# A nanobody against the MCM-like protein MJ0961

The starting nanobody lays CDR1, CDR2 and part of its framework along a strand of the target, while CDR3 reaches another strand and a helix. The target is the MCM-like protein MJ0961 from Methanocaldococcus jannaschii.

Target sequence: RNEELIETLNELGRKKNIIDILSNYLISQIKGYELVKKAIFLQQIKGAFKFLPDGTPLRRDSHILLITDPGIGKSTMLRRIARLFPQNAYASVTTATGGGLTAIVTREATEIGDGWVVKPGVFVRANEGTACIDELTVDKNVMKYILEAMESQTIHVNKGGINVKLPARCAVLAACNPKRGRFDRNLTVIEQIDIPAPLLSRFDLIFPLMDKPNRKSDEEIAEHILNTHIETATKDYKILGAIDIDGITVDEKLLKYYIIYARSCAYIEENQDLYLGEFDETKLIMPYLTDKAKKMIKKYYLEMRKLGEGDNPIPITARQLEAIIRIAEMHAKARLSDKVEDVDAEVAISIIDDCLKQVAYD

Starting nanobody: EVQLVESGGGVVQPGGSLRLSCAASGFTFSSYQLYWYRQAAGIERELIASIDTGGDTNYVDSVKGRFTISRDNSENTMYLQMNSLRAEDTGLYYCATDYYDFLTGSEYDYWGQGTLVTVSS

A model of the two together, with the target as the first chain:
Amino acid sequence: RNEELIETLNELGRKKNIIDILSNYLISQIKGYELVKKAIFLQQIKGAFKFLPDGTPLRRDSHILLITDPGIGKSTMLRRIARLFPQNAYASVTTATGGGLTAIVTREATEIGDGWVVKPGVFVRANEGTACIDELTVDKNVMKYILEAMESQTIHVNKGGINVKLPARCAVLAACNPKRGRFDRNLTVIEQIDIPAPLLSRFDLIFPLMDKPNRKSDEEIAEHILNTHIETATKDYKILGAIDIDGITVDEKLLKYYIIYARSCAYIEENQDLYLGEFDETKLIMPYLTDKAKKMIKKYYLEMRKLGEGDNPIPITARQLEAIIRIAEMHAKARLSDKVEDVDAEVAISIIDDCLKQVAYD
Amino acid sequence: EVQLVESGGGVVQPGGSLRLSCAASGFTFSSYQLYWYRQAAGIERELIASIDTGGDTNYVDSVKGRFTISRDNSENTMYLQMNSLRAEDTGLYYCATDYYDFLTGSEYDYWGQGTLVTVSS
Repeated sequence: RNEELIETLNELGRKKNIIDILSNYLISQIKGYELVKKAIFLQQIKGAFKFLPDGTPLRRDSHILLITDPGIGKSTMLRRIARLFPQNAYASVTTATGGGLTAIVTREATEIGDGWVVKPGVFVRANEGTACIDELTVDKNVMKYILEAMESQTIHVNKGGINVKLPARCAVLAACNPKRGRFDRNLTVIEQIDIPAPLLSRFDLIFPLMDKPNRKSDEEIAEHILNTHIETATKDYKILGAIDIDGITVDEKLLKYYIIYARSCAYIEENQDLYLGEFDETKLIMPYLTDKAKKMIKKYYLEMRKLGEGDNPIPITARQLEAIIRIAEMHAKARLSDKVEDVDAEVAISIIDDCLKQVAYD
Repeated sequence: EVQLVESGGGVVQPGGSLRLSCAASGFTFSSYQLYWYRQAAGIERELIASIDTGGDTNYVDSVKGRFTISRDNSENTMYLQMNSLRAEDTGLYYCATDYYDFLTGSEYDYWGQGTLVTVSS
């Protein structure tokens, strides 16, 4: 049954650098950007499933915005993530309408007359998954629909006798170019973002990806691309796109199993009915925040609050604190731990700190 | 001011073809779902074709394979290409639109005046 698979997954989870390896494997199309790759990998794991005292689920998803120079491969990366799971979805704002992103309500002919039909948009199709949104800055009229979908995580349709709520609880992985199409080194990152502040504030992580001309780096990139094409042409199709980790062959299928297993916090292994799809989240045992991790996160947040009281352009709010906690939970789950420890907090802080420093201070 | 103006109707023999047009003005055409309805004498108006904002189409069974709905957002015009026409296709053909905004709950629908199609020998 699943016993051999579960043992393999548990063995992988014990490797100290497994998250770095799997995140690079997941997004192998781009060289470098290890923190970005890690953040996107963790985004697929999701945070802990928790409830407020009134029974309302807390948000588990982190939203990521990539602002890139041309040629970095943002669309390839987004399409890669969109194909990772059936509940992930892709849309480009250049070809989308507000309805295409949320819901289209239309009449369709039947043999007994016409009827109203609701067609789910990308945010509804990506429910419980990731919505990959490309070209975010192209149409400002469409941005308001994106903002509402991210805030409410529900699309309410009330037309033609139809009164339904469509869930849209998804993570967002969005990408765009800077205002002028390419980063200008003479301007700060924040000056080059053409996204309204309300929408921008909904992203937990904002990563600038700059194409910095460098002859040595260009040679390394070119050599990597050329070697990839040579290896693809000369190797058995079965081994293409697989890596070896201490005798374990990790391919696309095993990567997917690992992500799903991490989402379940390895709790289901006792039943040996590993469901590689949807789980009853109320049966999962989520990692708890240790005192050491709590103290680290609180200390960082308070220090950044003091810096934000000065003349800093981006205020640090409780939203960032929640984002750090979610990322730390994702990291603990990704290493198959039942505890959010100081190592998890350290990585979450590192990711958030890098984003804030690059956007606000560079 | 919203306007929907149909054209292209006329008299045609069975087996013939017609192309109907619906020119639109006064609203953001690309944001609306578009429809063709027809009404034969003594019968209720029936929906025969639809095209949504993404270009996805739907047809009533009696016209599938013979009629093609299309839209040109740059010209604010919807079309109905009618081939292999039959006497039963005779009637008044209306273009119609609707719009639903989930943010506000606003909805709008507009109708043209109709263009007559007569299929007779």

Numbering is sequential along each chain, not by antibody convention. All structures and effects come from computed predictions of the interface, not measurements. Each round modifies the baseline, the best design so far.

## CDR1 and the framework

Q: What happens with arginine in place of the nanobody's Ser30 and lysine in place of Asp61?

A: The design is predicted to bind more tightly and becomes the baseline. Ser30 only grazes target Thr97, whereas the long, positive arginine forms a salt bridge with target Asp139 and hydrogen-bonds to the Ala96 backbone. Position 61 goes from no steady contact to brushing target Glu111. Arginine looks the likelier contributor, but neither replacement is tested alone.

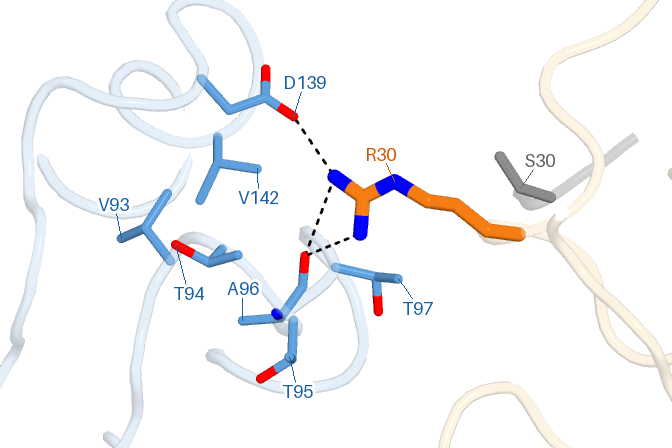
Arginine (orange) in place of Ser30 (gray), with target residues in blue, including Ala96, Thr97 and Asp139. Only one of the repeated predictions is pictured each time, with dashes for its possible hydrogen bonds; the text goes by what most predictions agree on, which may be fewer bonds.

Q: Suppose both replacements are reversed, with alanine in place of Gln33?

A: This underperforms by a wide margin in silico. Arginine's bonds disappear, and Asp61 sits near the like-charged target Glu111. Alanine still touches target Thr106 but lacks glutamine's contact with Ile104 and hydrogen bond to the Val105 backbone.

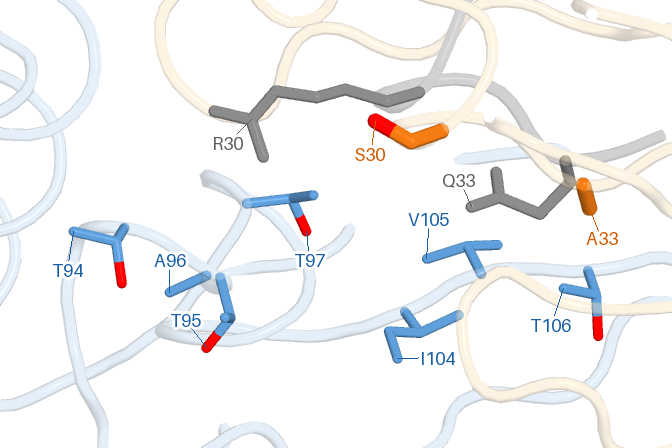
Serine in place of Arg30 and alanine in place of Gln33, with target Thr97, Ile104 and Thr106.

Q: What about serine in place of Arg30, aspartate in place of Ser31 and threonine in place of Gln33?

A: A much weaker binder is expected. The bridge to target Asp139 goes, and position 31 only skims target Thr97 either way. Threonine, polar but shorter than glutamine, reaches only target Thr106.

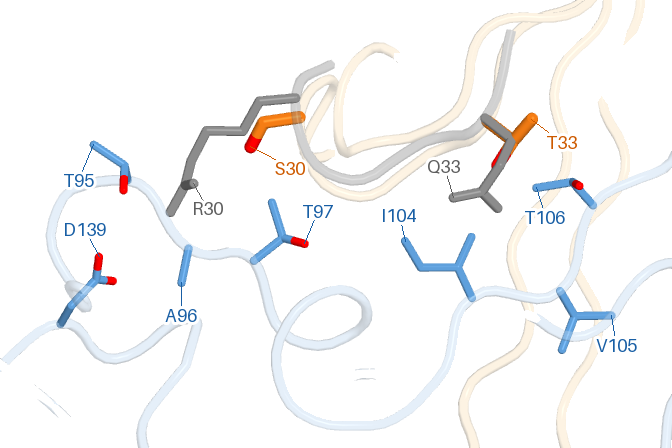
Threonine in place of Gln33 and serine in place of Arg30, with target Val105, Thr106 and Asp139.

## CDR2 and CDR1 along the target strand

Q: What does tyrosine do in place of Gly54?

A: Predicted binding hardly changes, so the baseline stays. Glycine has no steady contact, while tyrosine lies against target Gly100 and Ile104 and hydrogen-bonds to the Gly100 backbone. Losses elsewhere, including the bond from nanobody Tyr37 to target Arg107, may offset this.

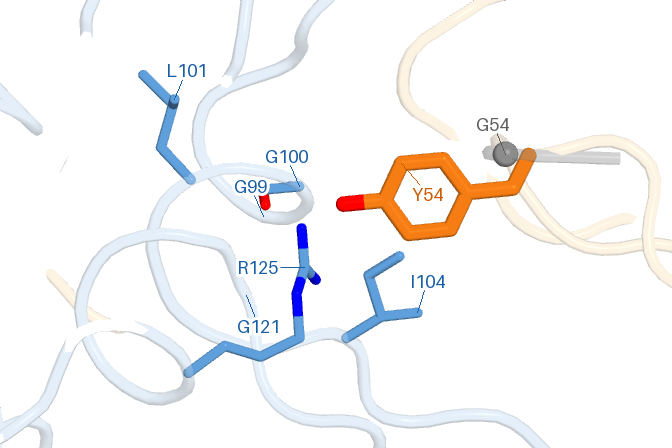
Tyrosine in place of Gly54, with target Gly100 and Ile104.

Q: And valine in place of Asp52?

A: It performs about the same in silico and is not kept. Valine gives up the salt bridge to target Lys119 but nestles against that residue, Ile104 and Thr106. Nonpolar contact may compensate for the lost charge pair.

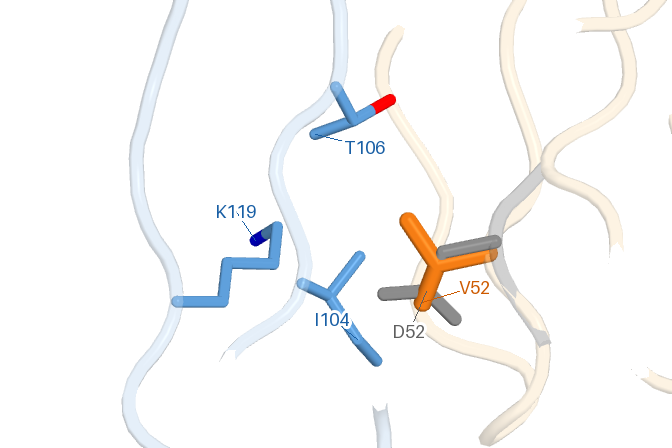
Valine in place of Asp52, with target Ile104, Thr106 and Lys119.

Q: How does the design fare with serine in place of both Arg30 and Gln33, and aspartate in place of Lys61?

A: It is predicted to bind more weakly. Ser30 makes no lasting contact, Ser33 reaches only target Thr106, and Asp61 again approaches target Glu111. Every round that shortens Gln33 also removes Arg30, so their effects remain entangled.

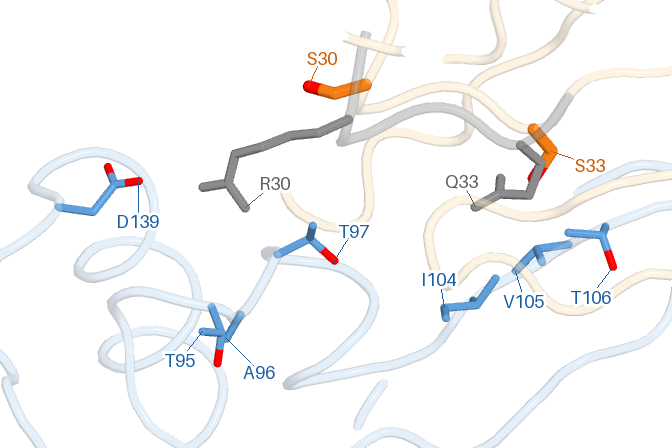
Serine in place of Gln33 and Arg30, with target Ala96, Thr106 and Asp139.

## CDR3 and CDR2

Q: What comes of tryptophan in place of Phe102?

A: A slightly stronger binder is expected, and it becomes the baseline. In the preceding baseline, phenylalanine rests only on target Ile155. Tryptophan also meets target Thr102, Tyr145 and Glu148, and hydrogen-bonds to Thr102. Its larger ring system, with an NH donor, plausibly suits this partly polar site.

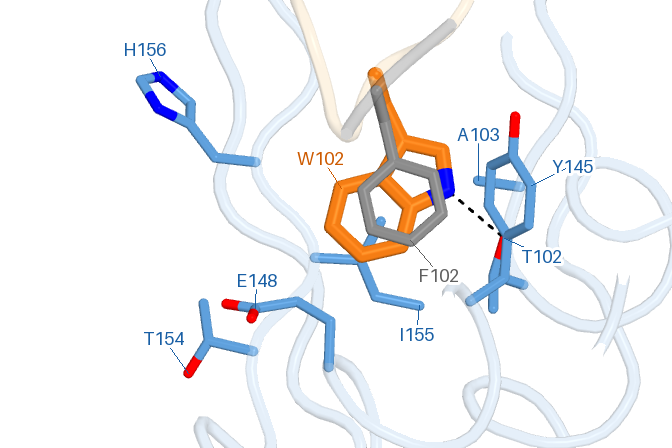
Tryptophan in place of Phe102, with target Thr102, Tyr145, Glu148 and Ile155.

Q: What if tyrosine stands in place of Asp56, and leucine in place of Trp102?

A: The pair underperforms in silico. Position 56 only grazes target Lys119 before and after. Leucine trades tryptophan's partners for target Ala103 and Val157, suggesting that it fills the site less well, though its effect is not isolated.

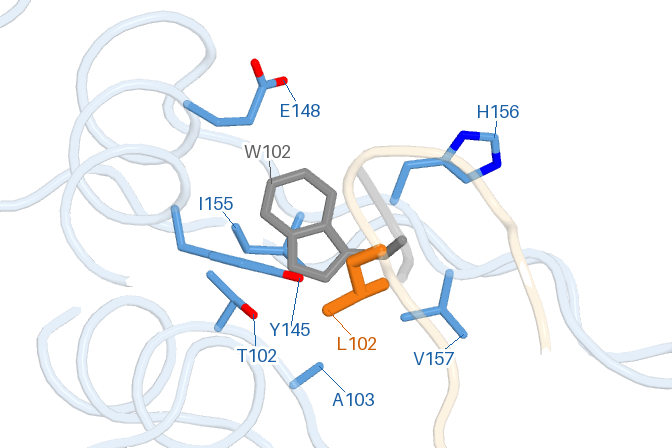
Leucine in place of Trp102, with target Ala103, Ile155 and Val157.

Q: How about histidine in place of both Tyr99 and Tyr110, with glutamate in place of Asp109?

A: Binding is predicted to be slightly weaker. His99 lacks tyrosine's hydrogen bond to target Tyr145, a possible cause. Positions 109 and 110 have no steady target contact in either design.

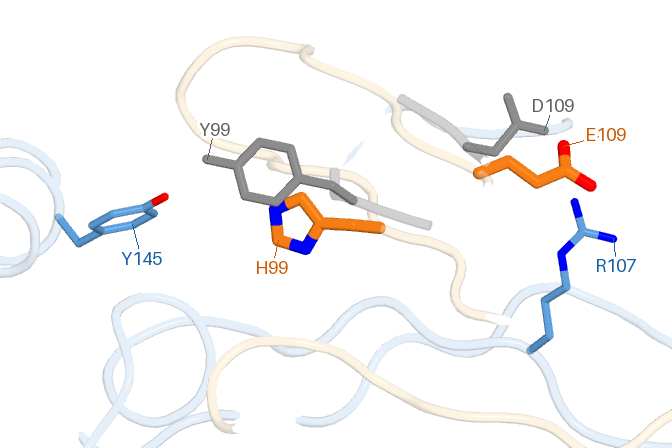
Histidine in place of Tyr99 and glutamate in place of Asp109, with target Arg107 and Tyr145.

Q: And those same replacements plus tyrosine in place of Gly54?

A: The design roughly matches the baseline in silico and is set aside. Tyr54 adds hydrogen bonds to the target backbone at Gly100, Pro120 and Gly121, apparently making up the small deficit of the other replacements.

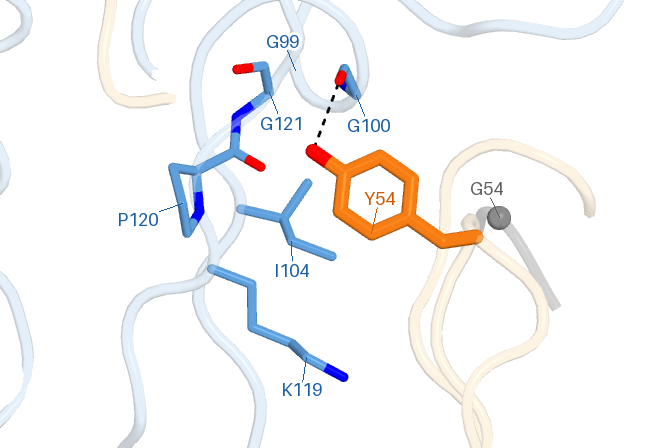
Tyrosine in place of Gly54, with target Gly100, Pro120 and Gly121.

Q: What of just tyrosine in place of Gly54 and histidine in place of Tyr99?

A: Expected binding is essentially unchanged, and the baseline holds. Tyr54 settles against target Gly100, Ile104 and Lys119, perhaps balancing position 99's lost bond to target Tyr145.

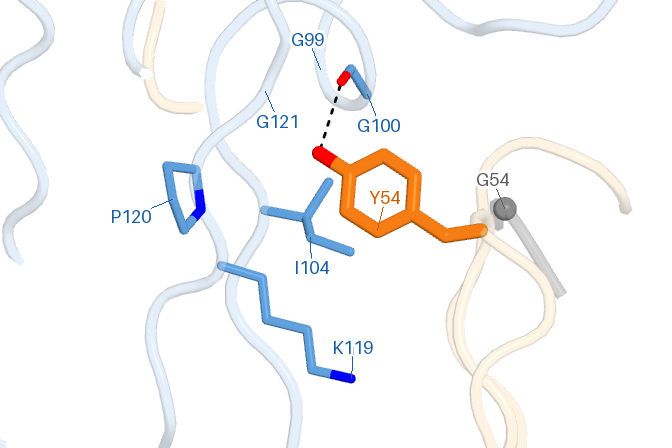
Tyrosine in place of Gly54, with target Gly100, Ile104 and Lys119.

Q: Or tyrosine in place of Gly54 with glutamate in place of Asp109?

A: Again predicted binding is level, and nothing is carried forward. Tyr54 makes the same contacts as in the previous round, and Glu109 finds no partner. Meanwhile, nanobody Arg30 loses its bridge to target Asp139.

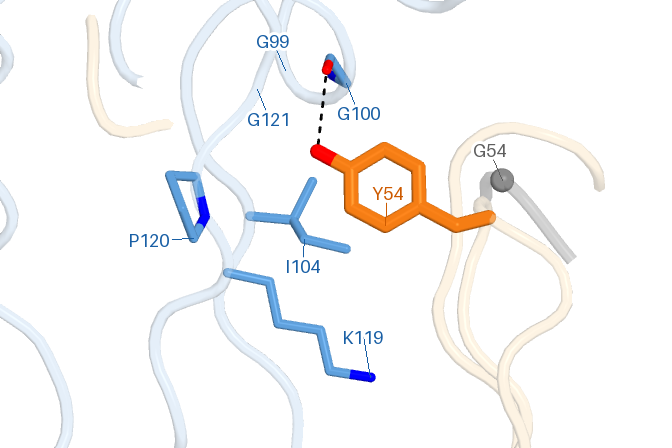
Tyrosine in place of Gly54, beside target Gly100, Ile104 and Lys119.

Q: What about tyrosine in place of Gly54, histidine in place of Tyr99 and glutamate in place of Asp109?

A: This slightly outperforms the baseline in silico, and all three are kept. Tyr54 hydrogen-bonds to the target backbone at Gly100, Lys119, Pro120 and Gly121, while His99 and Glu109 make no steady contact. Similar combinations bring no gain, so the contacts do not fully explain this small edge.

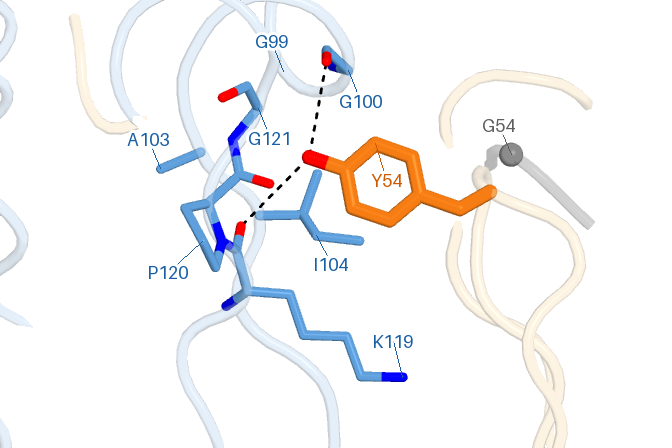
Tyrosine in place of Gly54, with target Gly100, Lys119, Pro120 and Gly121.

## Around the target helix

Q: What follows from asparagine in place of Leu103?

A: The nanobody is predicted to bind far more weakly. Leucine lies across target Lys144, Tyr145 and Glu148, whereas asparagine keeps only Glu148. Nanobody Asp101 also loses its hydrogen bond to target Tyr145. The helix's aromatic ring and the carbon stems of its charged residues probably form a patch better suited to a nonpolar partner.

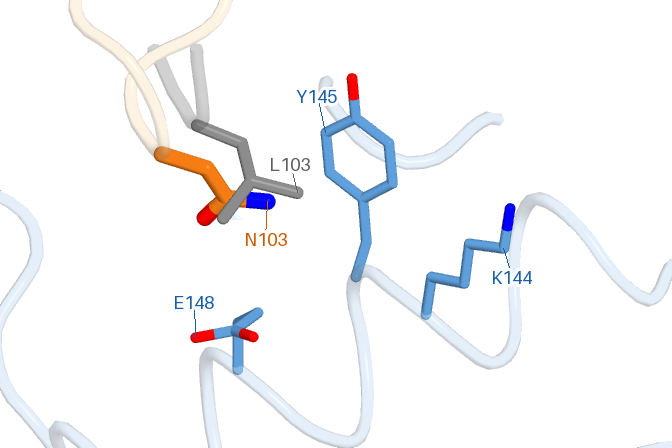
Asparagine in place of Leu103, with target Lys144, Tyr145 and Glu148.

Q: And asparagine in place of Arg30, tryptophan in place of Asp101 and arginine in place of Leu103?

A: A far weaker binder is expected. The outgoing residues engage the target around Asp139 and Tyr145, but the new design cannot be placed reliably, so its contacts offer no explanation.

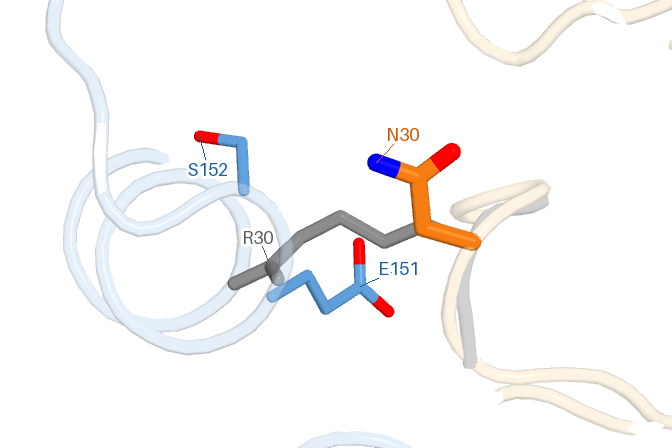
Asparagine in place of Arg30, with the old binder laid onto the new pose, near target Glu151 and Ser152.

## The whole interface

The best design carries Arg30, Tyr54, Lys61, His99, Trp102 and Glu109. It is predicted to bind far more tightly than the starting nanobody, with moderate confidence in the modelled interface.

Final nanobody: EVQLVESGGGVVQPGGSLRLSCAASGFTFRSYQLYWYRQAAGIERELIASIDTYGDTNYVKSVKGRFTISRDNSENTMYLQMNSLRAEDTGLYYCATDHYDWLTGSEYEYWGQGTLVTVSS

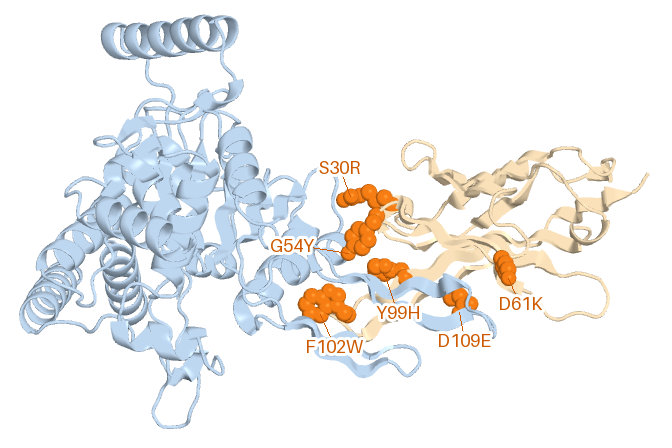
The final complex, with the target pale blue, the binder pale orange and side chains that differ from the start as orange spheres.

The predictions favor nonpolar leucine at nanobody position 103 against the target helix and, more modestly, a large aromatic hydrogen-bond donor at 102. Single replacements support both. Combined replacements point to a long, positive side chain at 30 to reach target Asp139, and glutamine at 33 to reach the strand backbone. Nanobody Tyr35 and Tyr100 also hold the target's strands, though neither is varied.

Position 52 accepts aspartate or valine, and tyrosine at 54 adds contacts without a predicted gain on its own. The predictions argue against asparagine at 103, against leucine at 102 paired with tyrosine at 56, and against shortening the side chains at 30 and 33 together.